# Nanobody replacements against a PylC N-terminal domain-containing protein

The target is a PylC N-terminal domain-containing protein from Sphingobacteriaceae.

Target sequence, possibly a single domain of the protein: MNILITGATTSKAYQLERFLNRPDEIILADSAELPAFLLKSKRFLKIPDENASSFVHELLALCLDHEVEEVYPLRPQEIAGLASARLLFEEYGIKVMTPADYSLEKE

Starting nanobody, numbered sequentially along the chain: EVQLVESGGGVVQPGGSLRLSCVASRIDFDSAMMAWYRQTPGNQRDWLATIVDEGIIDYADSVKGRFTVSRDNAKNTVYLQMNSLRPEDTALYYCRDFDTNYWGQGTLVTVSS

Modelled complex:
């Protein structure tokens, strides 16, 4: 069982990682490459760009391949795209978390 | 759109110090992963330091111990404190926002006797 946190080129991903405190279950993800020092210490998965037409389908396939059961989308376009695909992900046993589930603003 | 403006470059003698600043025009600067690079003519940009937040920072071996990166989120600014400067530190210095992959125009540092 794994958790996917997107937006790994932003500090929000690491704030959420620390908040969840489930380090053995977390895979960080981004369409961009991480700096090398983070790749040494973190489980990382490169995902499609959130503006790609194939984003939802490719992300679903990657989640299945990596036994991901929870997805925390952090980028606005990811959140929008996955909102319309929540039922599809749930059919495969993957919960798409909403901003309300992990609000990091004004704690 | 994102704008990054570097400043604080200049001419300094070997062994001297400079503090560079990079001001970002971006609403979500608190979450930005920021980095410093430098470039000499005819070469690719070299990574120097990355700051994710105050607790997650790394440096290139060539500058570790001499350069310190920091940020002031209230001012949308990232800093590079450069100490014990050497002639080989002469370069155009850039800041970068990893999220948007935007770069500034750079600030020139010249280290010469």
């Amino acid at each position: 069982m794994n958790i996917l946190i997107t937006g790994a080129t932003t500090s929000k991903a690491y704030q959420l990682e620390r908040f969840l405190n489930r380090p053995d279950e977390i895979i960080l993800a981004d369409s961009a490459e991480l700096p090398a020092f983070l790749l040494k210490s973190k489980r990382f998965l490169k995902i499609p760009d959130e503006n790609a037409s194939s984003f939802v389908h490719e992300l679903l396939a990657l989640c299945l391949d990596h036994e991901v059961e929870e997805v925390y989308p952090l980028r606005p376009q990811e959140i929008a795209g996955l909102a319309s695909a929540r039922l599809l992900f749930e059919e495969y046993g993957i919960k798409v978390m909403t901003p309300a589930d992990y609000s990091l603003e004004k704690e | 759109e994102v704008q990054l403006v570097e400043s604080g470059g200049g001419v300094v003698q070997p062994g001297g110090s400079l503090r560079l600043s990079c001001v970002a025009s971006r609403i979500d600067f608190d979450s930005a992963m920021m980095a410093w690079y430098r470039q000499t003519p005819g070469n690719q940009r070299d990574w120097l330091a990355t700051i994710v937040d105050e607790g997650i920072i790394d440096y290139a071996d060539s500058v570790k111990g001499r350069f310190t990166v920091s940020r002031d989120n209230a001012k949308n600014t990232v800093y590079l404190q450069m100490n014990s400067l050497r002639p080989e530190d002469t370069a155009l210095y850039y800041c970068r926002d990893f999220d948007t992959n935007y770069w500034g125009q750079g600030t020139l540092v010249t280290v010469s006797s």

Every structure and every effect on binding described here is a computed prediction, not a measurement.

1. What does M33Y, in the binder's CDR1 loop, do to the starting design? It is predicted to weaken binding. Binder M33 lies against target T9, Y14, P35 and L38, a largely nonpolar patch that suits a flexible, greasy side chain. The tyrosine variant cannot be placed reliably, so the reason is an inference: a rigid ring tipped with a hydroxyl may fit poorly in this patch. The starting design remains the incumbent, the best design so far.

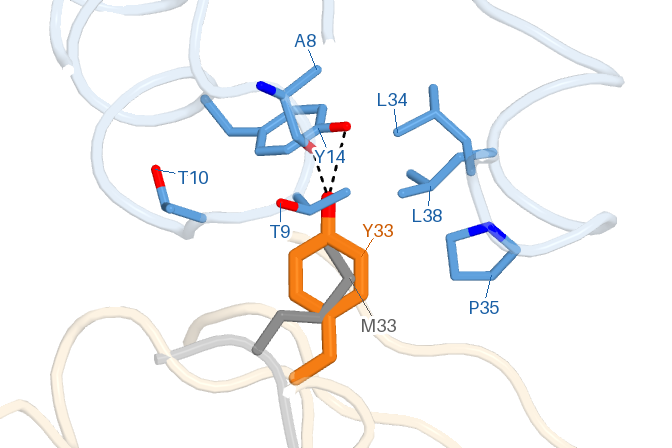
M33Y near target T9, Y14, P35 and L38, with the old side chain in gray, the new one in orange and target residues in blue. Dashes in these pictures mark polar contacts in a single prediction; the text goes by what most predictions agree on, which may be fewer bonds.

2. How does V52M, in CDR2, compare with the incumbent? It ranks lower and is dropped. Binder V52 rests against target S11 and Y14, both in a helix, while the methionine variant has no dependable bound position. A plausible reading is that short, branched valine fits close to the helix, where a longer chain lacks room.

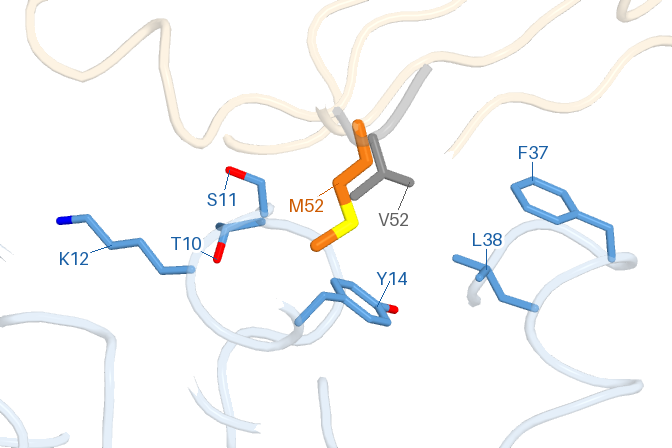
V52M, with the variant overlaid on the incumbent's pose, near target S11, K12 and Y14.

3. What happens when M33Y is paired with T100R in CDR3? The modelled interaction gets weaker, and neither replacement is kept. Binder T100 has no consistent contact to lose, whereas M33 sits in the nonpolar patch around target P35 and L38. Where the new side chains go is uncertain. Since M33Y alone also ranks lower, this step says little about arginine at position 100.

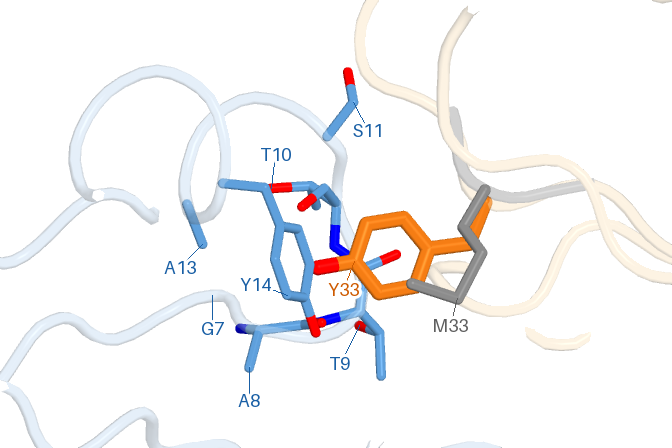
M33Y, with the variant superimposed on the incumbent's pose, near target T9, T10, S11 and Y14.

4. Which way does D58L, in CDR2, move the design? It moves down the ranking, so the incumbent stays. Binder D58 lies against the ring of target F37. Leucine would ordinarily be a good partner for an aromatic ring, yet the variant does not settle into a clear binding mode. The contacts do not explain this result.

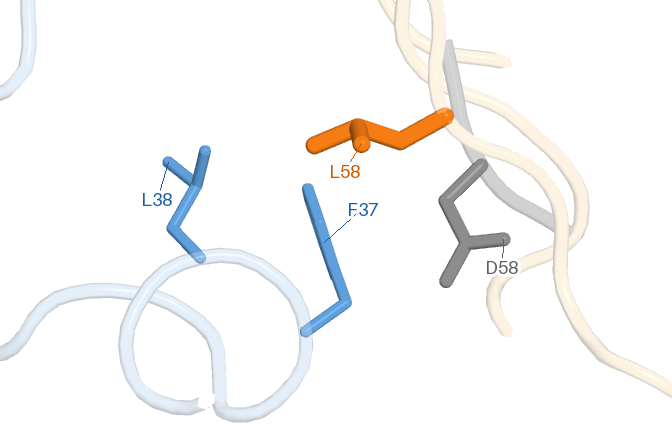
D58L beside target F37 and L38.

5. What follows from G55D and D58G in CDR2, made with D99N in CDR3? The combination is predicted to strengthen binding and becomes the incumbent. Binder position 55, which had no lasting contact, now grazes target R18. Position 58 loses its side chain and most of its contact with target F37, while binder framework residue W47 comes to rest against that ring. Glycine may leave room for the two aromatic side chains to meet. At position 99, a salt bridge to target R75 gives way to hydrogen bonds with target T9 and R75, which suits an amide able both to donate and to accept. This step cannot divide the credit among the three replacements.

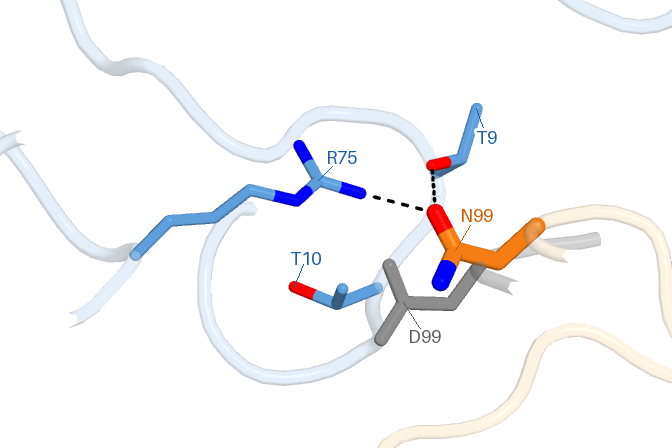
D99N with target T9, T10 and R75.

6. Where do M33F and G58K together leave the design? It ranks about the same, and the incumbent is retained. Binder F33 keeps methionine's contacts with target T9, Y14 and P35 and also reaches T10 and L38. Binder K58 lies along target F37, but W47 loses its contact with that ring, so gains and losses may cancel. Position 33 can evidently hold a ring in this setting, which suggests that tyrosine's difficulty involves its hydroxyl.

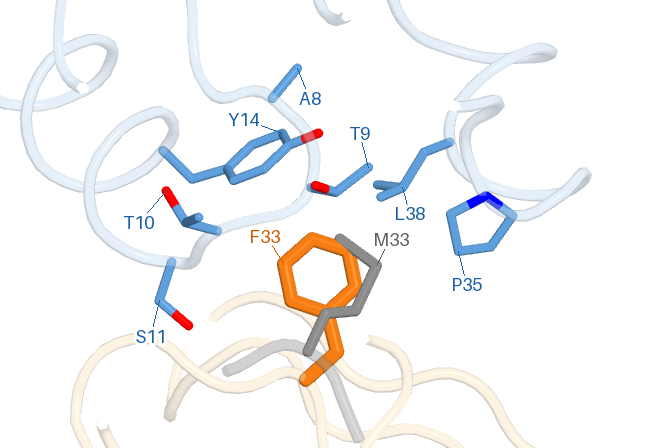
M33F among target T9, T10, Y14, P35 and L38.

7. What is the effect of D55G and G58K together with F98S in CDR3? The modelled interaction gets much weaker, and the set is discarded. In the incumbent, binder D55 and G58 only brush target R18 and F37 respectively, while F98 sits against target P35. The variant has no trustworthy placement. Aromatic rings pack well on proline, and small, polar serine cannot supply that surface, so F98S is a reasonable suspect, though it is not tested alone.

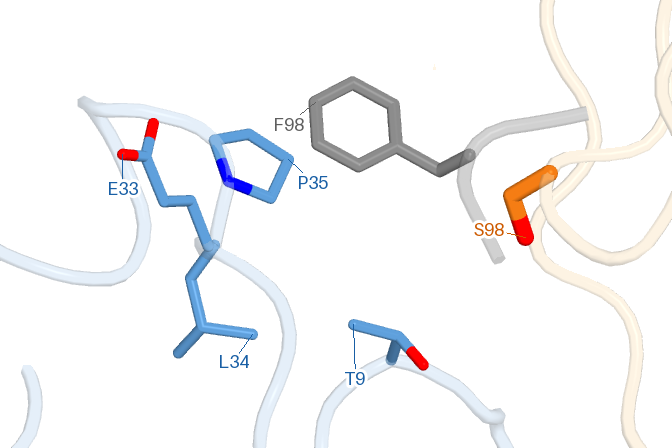
F98S near target T9, E33, L34 and P35.

8. How does the design fare with S31H and M33W in CDR1, plus T50M in CDR2? It ranks far lower, and none is carried forward. Binder S31 makes a backbone hydrogen bond with target S11 and touches K12. Binder M33 meets target T9, Y14 and P35, and T50 meets target P35 and F37. Each replacement enlarges a side chain already against the target, and no convincing complex emerges. Crowding is a likely cause, but it cannot be assigned to one position.

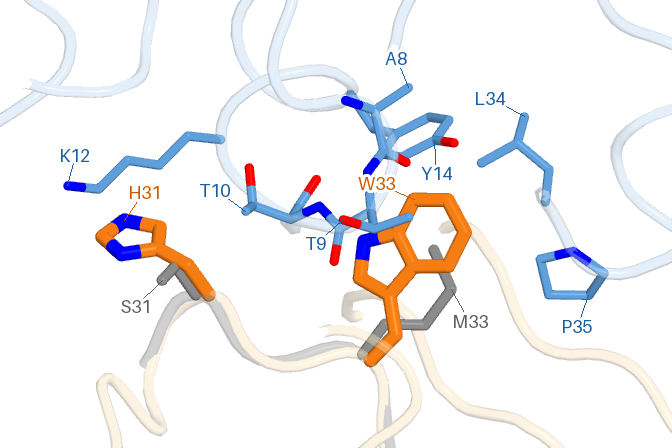
M33W and S31H, with the variant overlaid on the incumbent's pose, near target T9, K12, Y14 and P35.

9. What does M33Y alone do in the incumbent from step 5? It is predicted to weaken binding greatly, so methionine stays. Binder M33 again gives up its place against target T9, Y14 and P35, and no reliable arrangement is found for tyrosine. The same direction in two backgrounds suggests a local mismatch that the replacements at 55, 58 and 99 do not relieve.

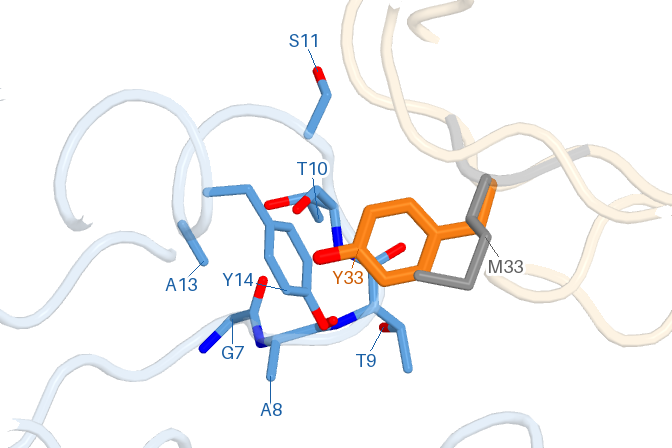
M33Y, with the variant set onto the incumbent's pose, beside target A8, T9, T10 and Y14.

10. What comes of T50D in CDR2? The modelled interaction gets weaker, and threonine is kept. Binder T50 touches target P35 and F37, both nonpolar, and the aspartate variant's position on the target is unresolved. Threonine has a methyl group to offer these rings. Aspartate would bring a charge that is costly to remove from water and that neither ring can balance, which probably accounts for the loss.

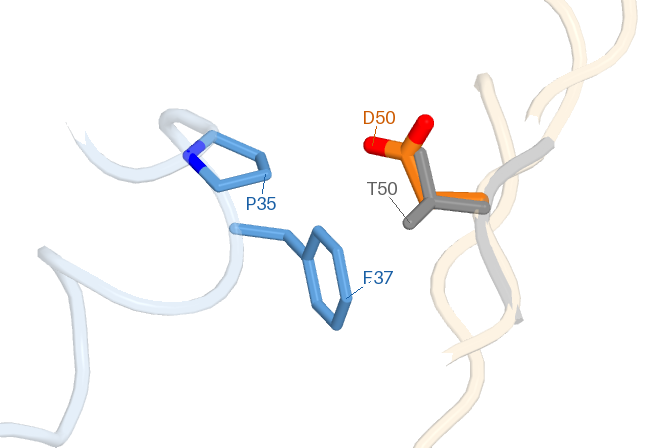
T50D next to target P35 and F37.

11. How do S31A, D55S and N99H, one in each CDR, compare with the incumbent? Predicted binding is essentially unchanged, and they are not adopted. Binder A31 preserves the main-chain hydrogen bond with target S11, which needs no serine hydroxyl, and S55 skims target R18 as aspartate does. Binder H99 still hydrogen bonds to target T9, lies against T10 and R75, and has a hydrogen bond to R75 involving the backbone. Binder M33 also gains a backbone bond with target T9. These positions appear tolerant, and extra contacts do not guarantee a higher rank.

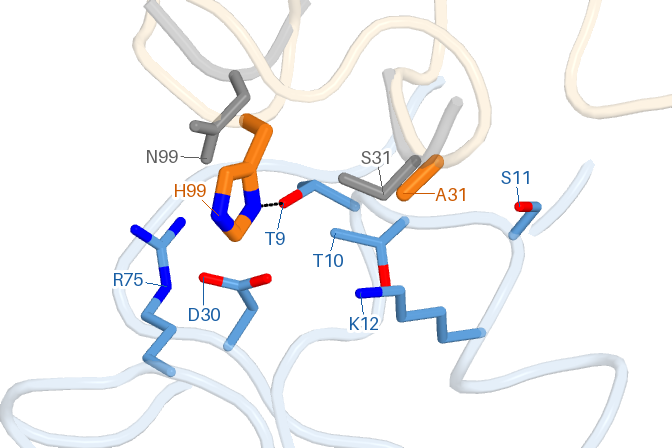
N99H and S31A with target T9, T10, S11, K12 and R75.

12. What results from D28I in CDR1 combined with N99D? The pair ranks higher and gives the new incumbent. Binder D28 only grazes target K12, and I28 has no persistent contact. Binder D99 regains the salt bridge with target R75 while hydrogen bonding to T9 and resting against it. CDR1 also rearranges its contacts: binder D30 now pairs backbone to backbone with target S11, and binder A32 does so with target T9 while touching T10. In exchange, binder S31 loses its backbone pairing with target S11 and its contact with K12, and M33 leaves target Y14. The gain may come from this reseating of the loop, though this step alone cannot say which replacement is responsible.

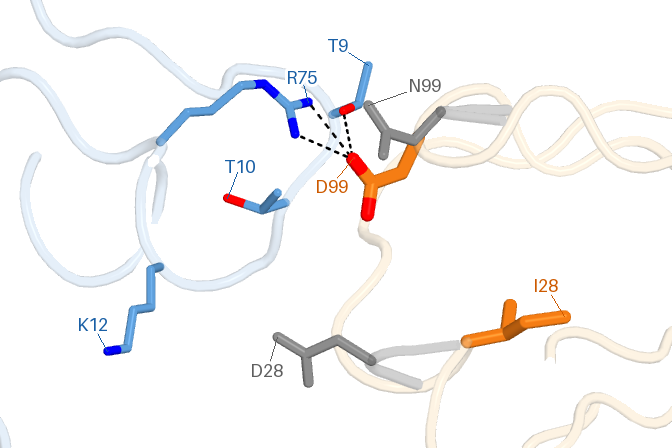
N99D and D28I with target T9, T10, K12 and R75.

13. What does A32M do in the binder's CDR1? It is predicted to weaken binding sharply and is rejected. Binder A32 bonds to the backbone of target T9 and tucks against T10 and Y14. M32 holds none of these contacts steadily, and binder D53 also loses its packing against target Y14. Main chains must come close to hydrogen bond, so the likely explanation is that alanine's methyl group allows an approach that methionine obstructs.

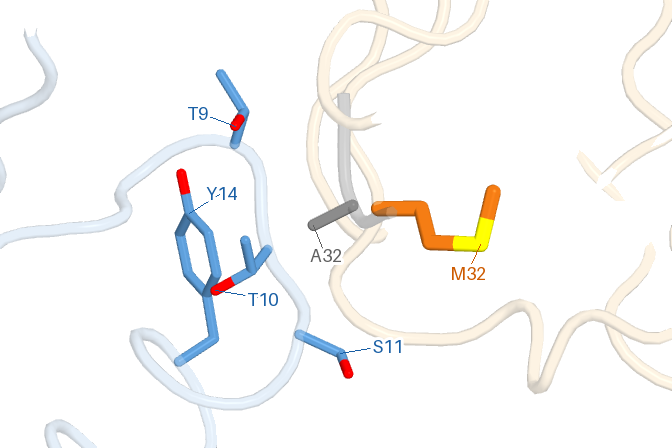
Binder A32M near target T9, T10, S11 and Y14.

14. Where does a binder carrying A32P, V52R and D99V rank? Far lower, which leaves the incumbent in place. No clear bound arrangement is found, but the old contacts suggest a hazard for each replacement. Proline lacks a backbone NH and could disrupt the pairing of binder A32 with target T9. Arginine puts a long, charged chain where V52 meets target Y14. Valine cannot reproduce D99's side-chain hydrogen bond to target T9 or its salt bridge with R75. Their separate shares are unknown.

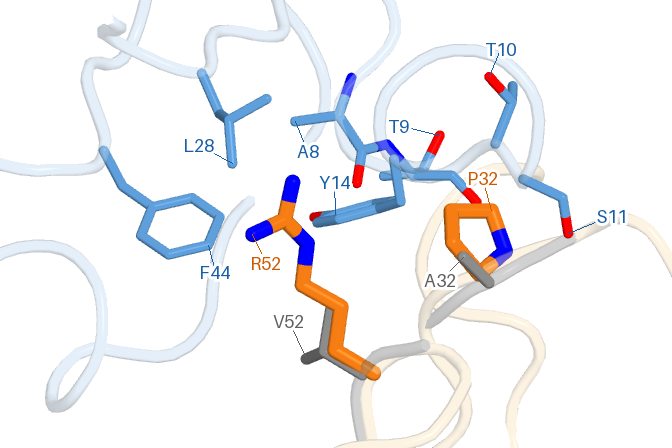
Binder A32P and V52R, with the variant overlaid on the incumbent's pose, near target T9, T10, S11 and Y14.

15. What happens when D99N is made by itself? The modelled interaction gets stronger, and this design becomes the incumbent. Binder N99 keeps the hydrogen bond and packing with target T9 and trades the salt bridge with R75 for a hydrogen bond. A neutral amide may satisfy both partners while costing less to remove from water. The new incumbent differs from that of step 5 only by D28I, so the two successive gains also point to a benefit from I28, presumably an indirect one.

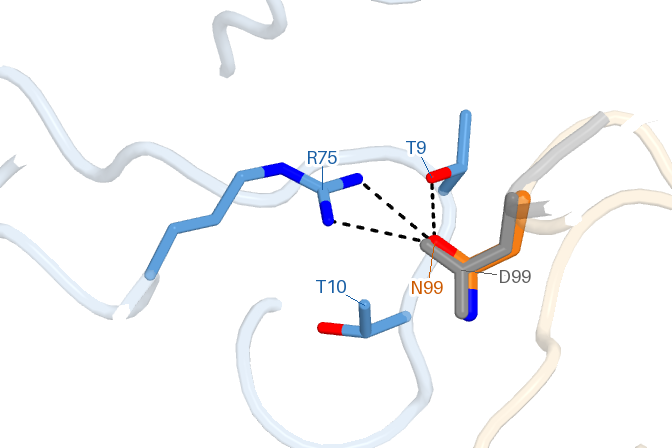
D99N beside target T9, T10 and R75.

16. How do the binder replacements D30N and T50I affect the design? Together they are predicted to weaken binding, and both are set aside. Binder N30 keeps the same hydrogen bonds to target S11, and I50 lies against target P35 and F37 just as threonine does. The contacts therefore do not explain the drop, and the lost charge at 30 cannot be separated from the added bulk at 50.

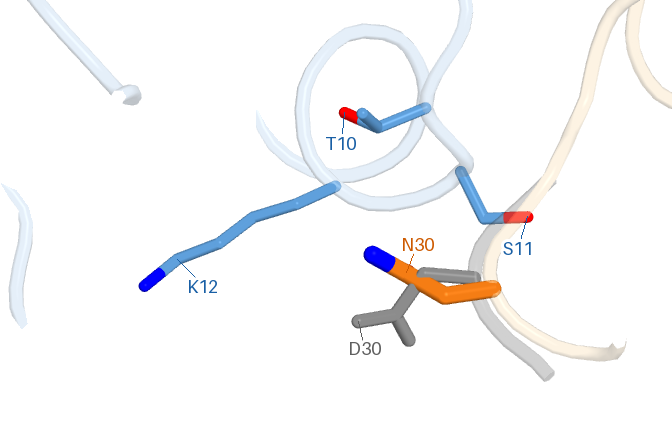
Binder D30N near target T10, S11 and K12.

17. What is the outcome of M33Y with G58V? The design ranks far lower, and the incumbent stands. By now binder M33 nestles among target T9, L34, P35 and L38, while G58 makes only glancing contact with target F37. The variant cannot be positioned with confidence. Tyrosine's earlier results could be enough to account for the fall, so the effect of valine remains open.

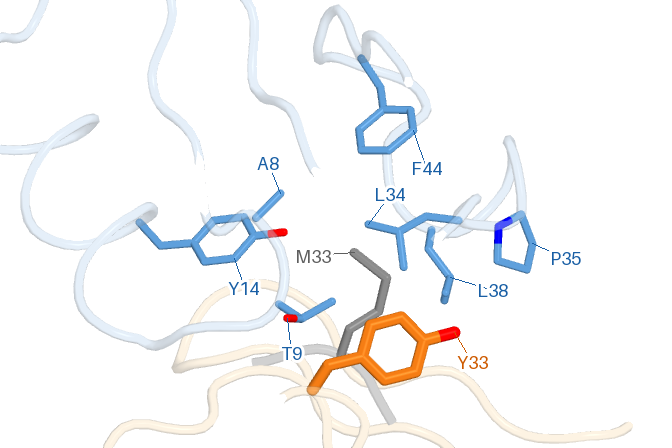
M33Y among target T9, L34, P35, L38 and F44.

18. What do F29S in CDR1, M33Y and T100R do together? The modelled interaction gets much weaker, and all three are dropped. Binder Y33 still meets target T9, L34 and P35 but lacks methionine's contact with L38, and binder F98 loses its contact with target E33. Binder S29 brushes target S11 as phenylalanine does, and position 100 still has no regular partner. The lost contacts cluster around the patch that binder position 33 occupies, suggesting that tyrosine disturbs the local packing.

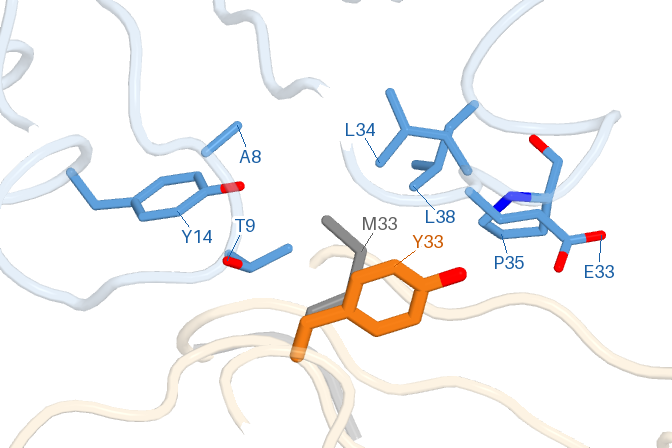
Binder M33Y near target T9, E33, L34, P35 and L38.

19. How do F29S and T100R fare with binder M33 left in place? The design ranks about level with the incumbent, which is kept. Binder S29 gains a hydrogen bond to target S11 involving the backbone, R100 finds no lasting contact, and binder I56 loses its packing against target F44. Because this variant differs from that of step 18 only at position 33, the large drop there can be traced to M33Y.

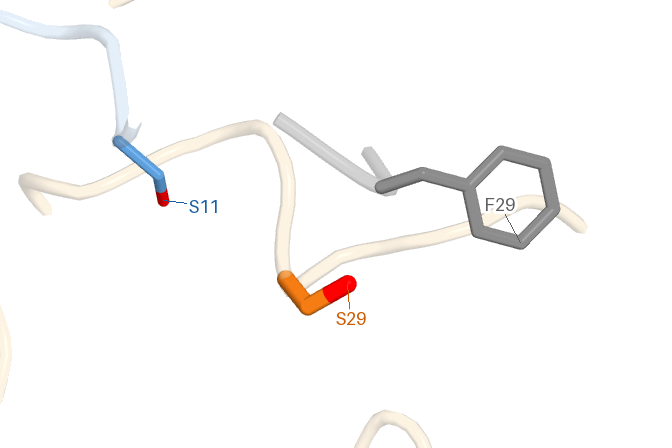
F29S beside target S11.

The best design overall is the incumbent from step 15, carrying D28I, G55D, D58G and D99N. It ranks far higher than the starting nanobody, and its interface is predicted with moderate confidence.

Final sequence: EVQLVESGGGVVQPGGSLRLSCVASRIIFDSAMMAWYRQTPGNQRDWLATIVDEDIIGYADSVKGRFTVSRDNAKNTVYLQMNSLRPEDTALYYCRDFNTNYWGQGTLVTVSS

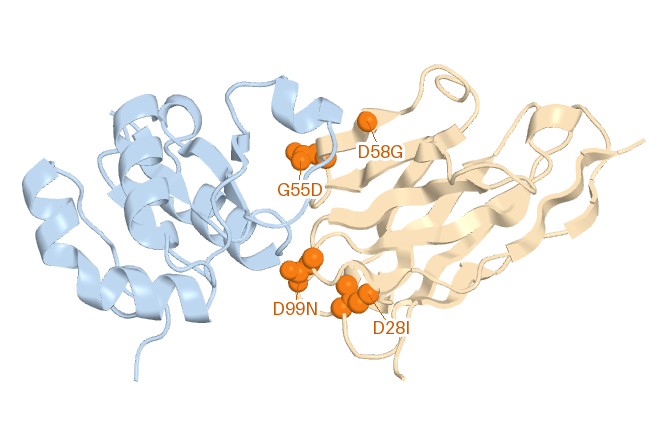
The whole final complex, with the target in pale blue, the binder in pale orange and the side chains that differ from the start as orange spheres.

The predictions favor a binder whose CDR1 main chain lies close to the target, with binder D30 and S31 bonding to target S11 and binder A32 to target T9. Position 32 appears to need a small side chain. Position 33 suits a nonpolar one against target T9, L34, P35 and L38: methionine is retained, and phenylalanine is tolerated alongside G58K. Isoleucine is preferred to aspartate at binder position 28 despite making no steady contact.

Around this core, the favored design sets compact T50 against target P35 and F37, and compact V52 against target Y14. Its aromatic W47 and F98 cover target F37 and P35 respectively, with G58 perhaps making room for W47. Binder D53 and R96 form salt bridges with target R18 and E33, though neither is tested by replacement. Binder position 99 calls for a hydrogen-bonding partner for target T9 and R75, with asparagine ahead of aspartate.

The predictions most clearly disfavor tyrosine at binder position 33 and methionine at 32, followed by methionine at 52, aspartate at 50 and leucine at 58. Tryptophan at 33, proline at 32 and loss of the ring at 98 also deserve caution, although the evidence against them comes only from combined replacements.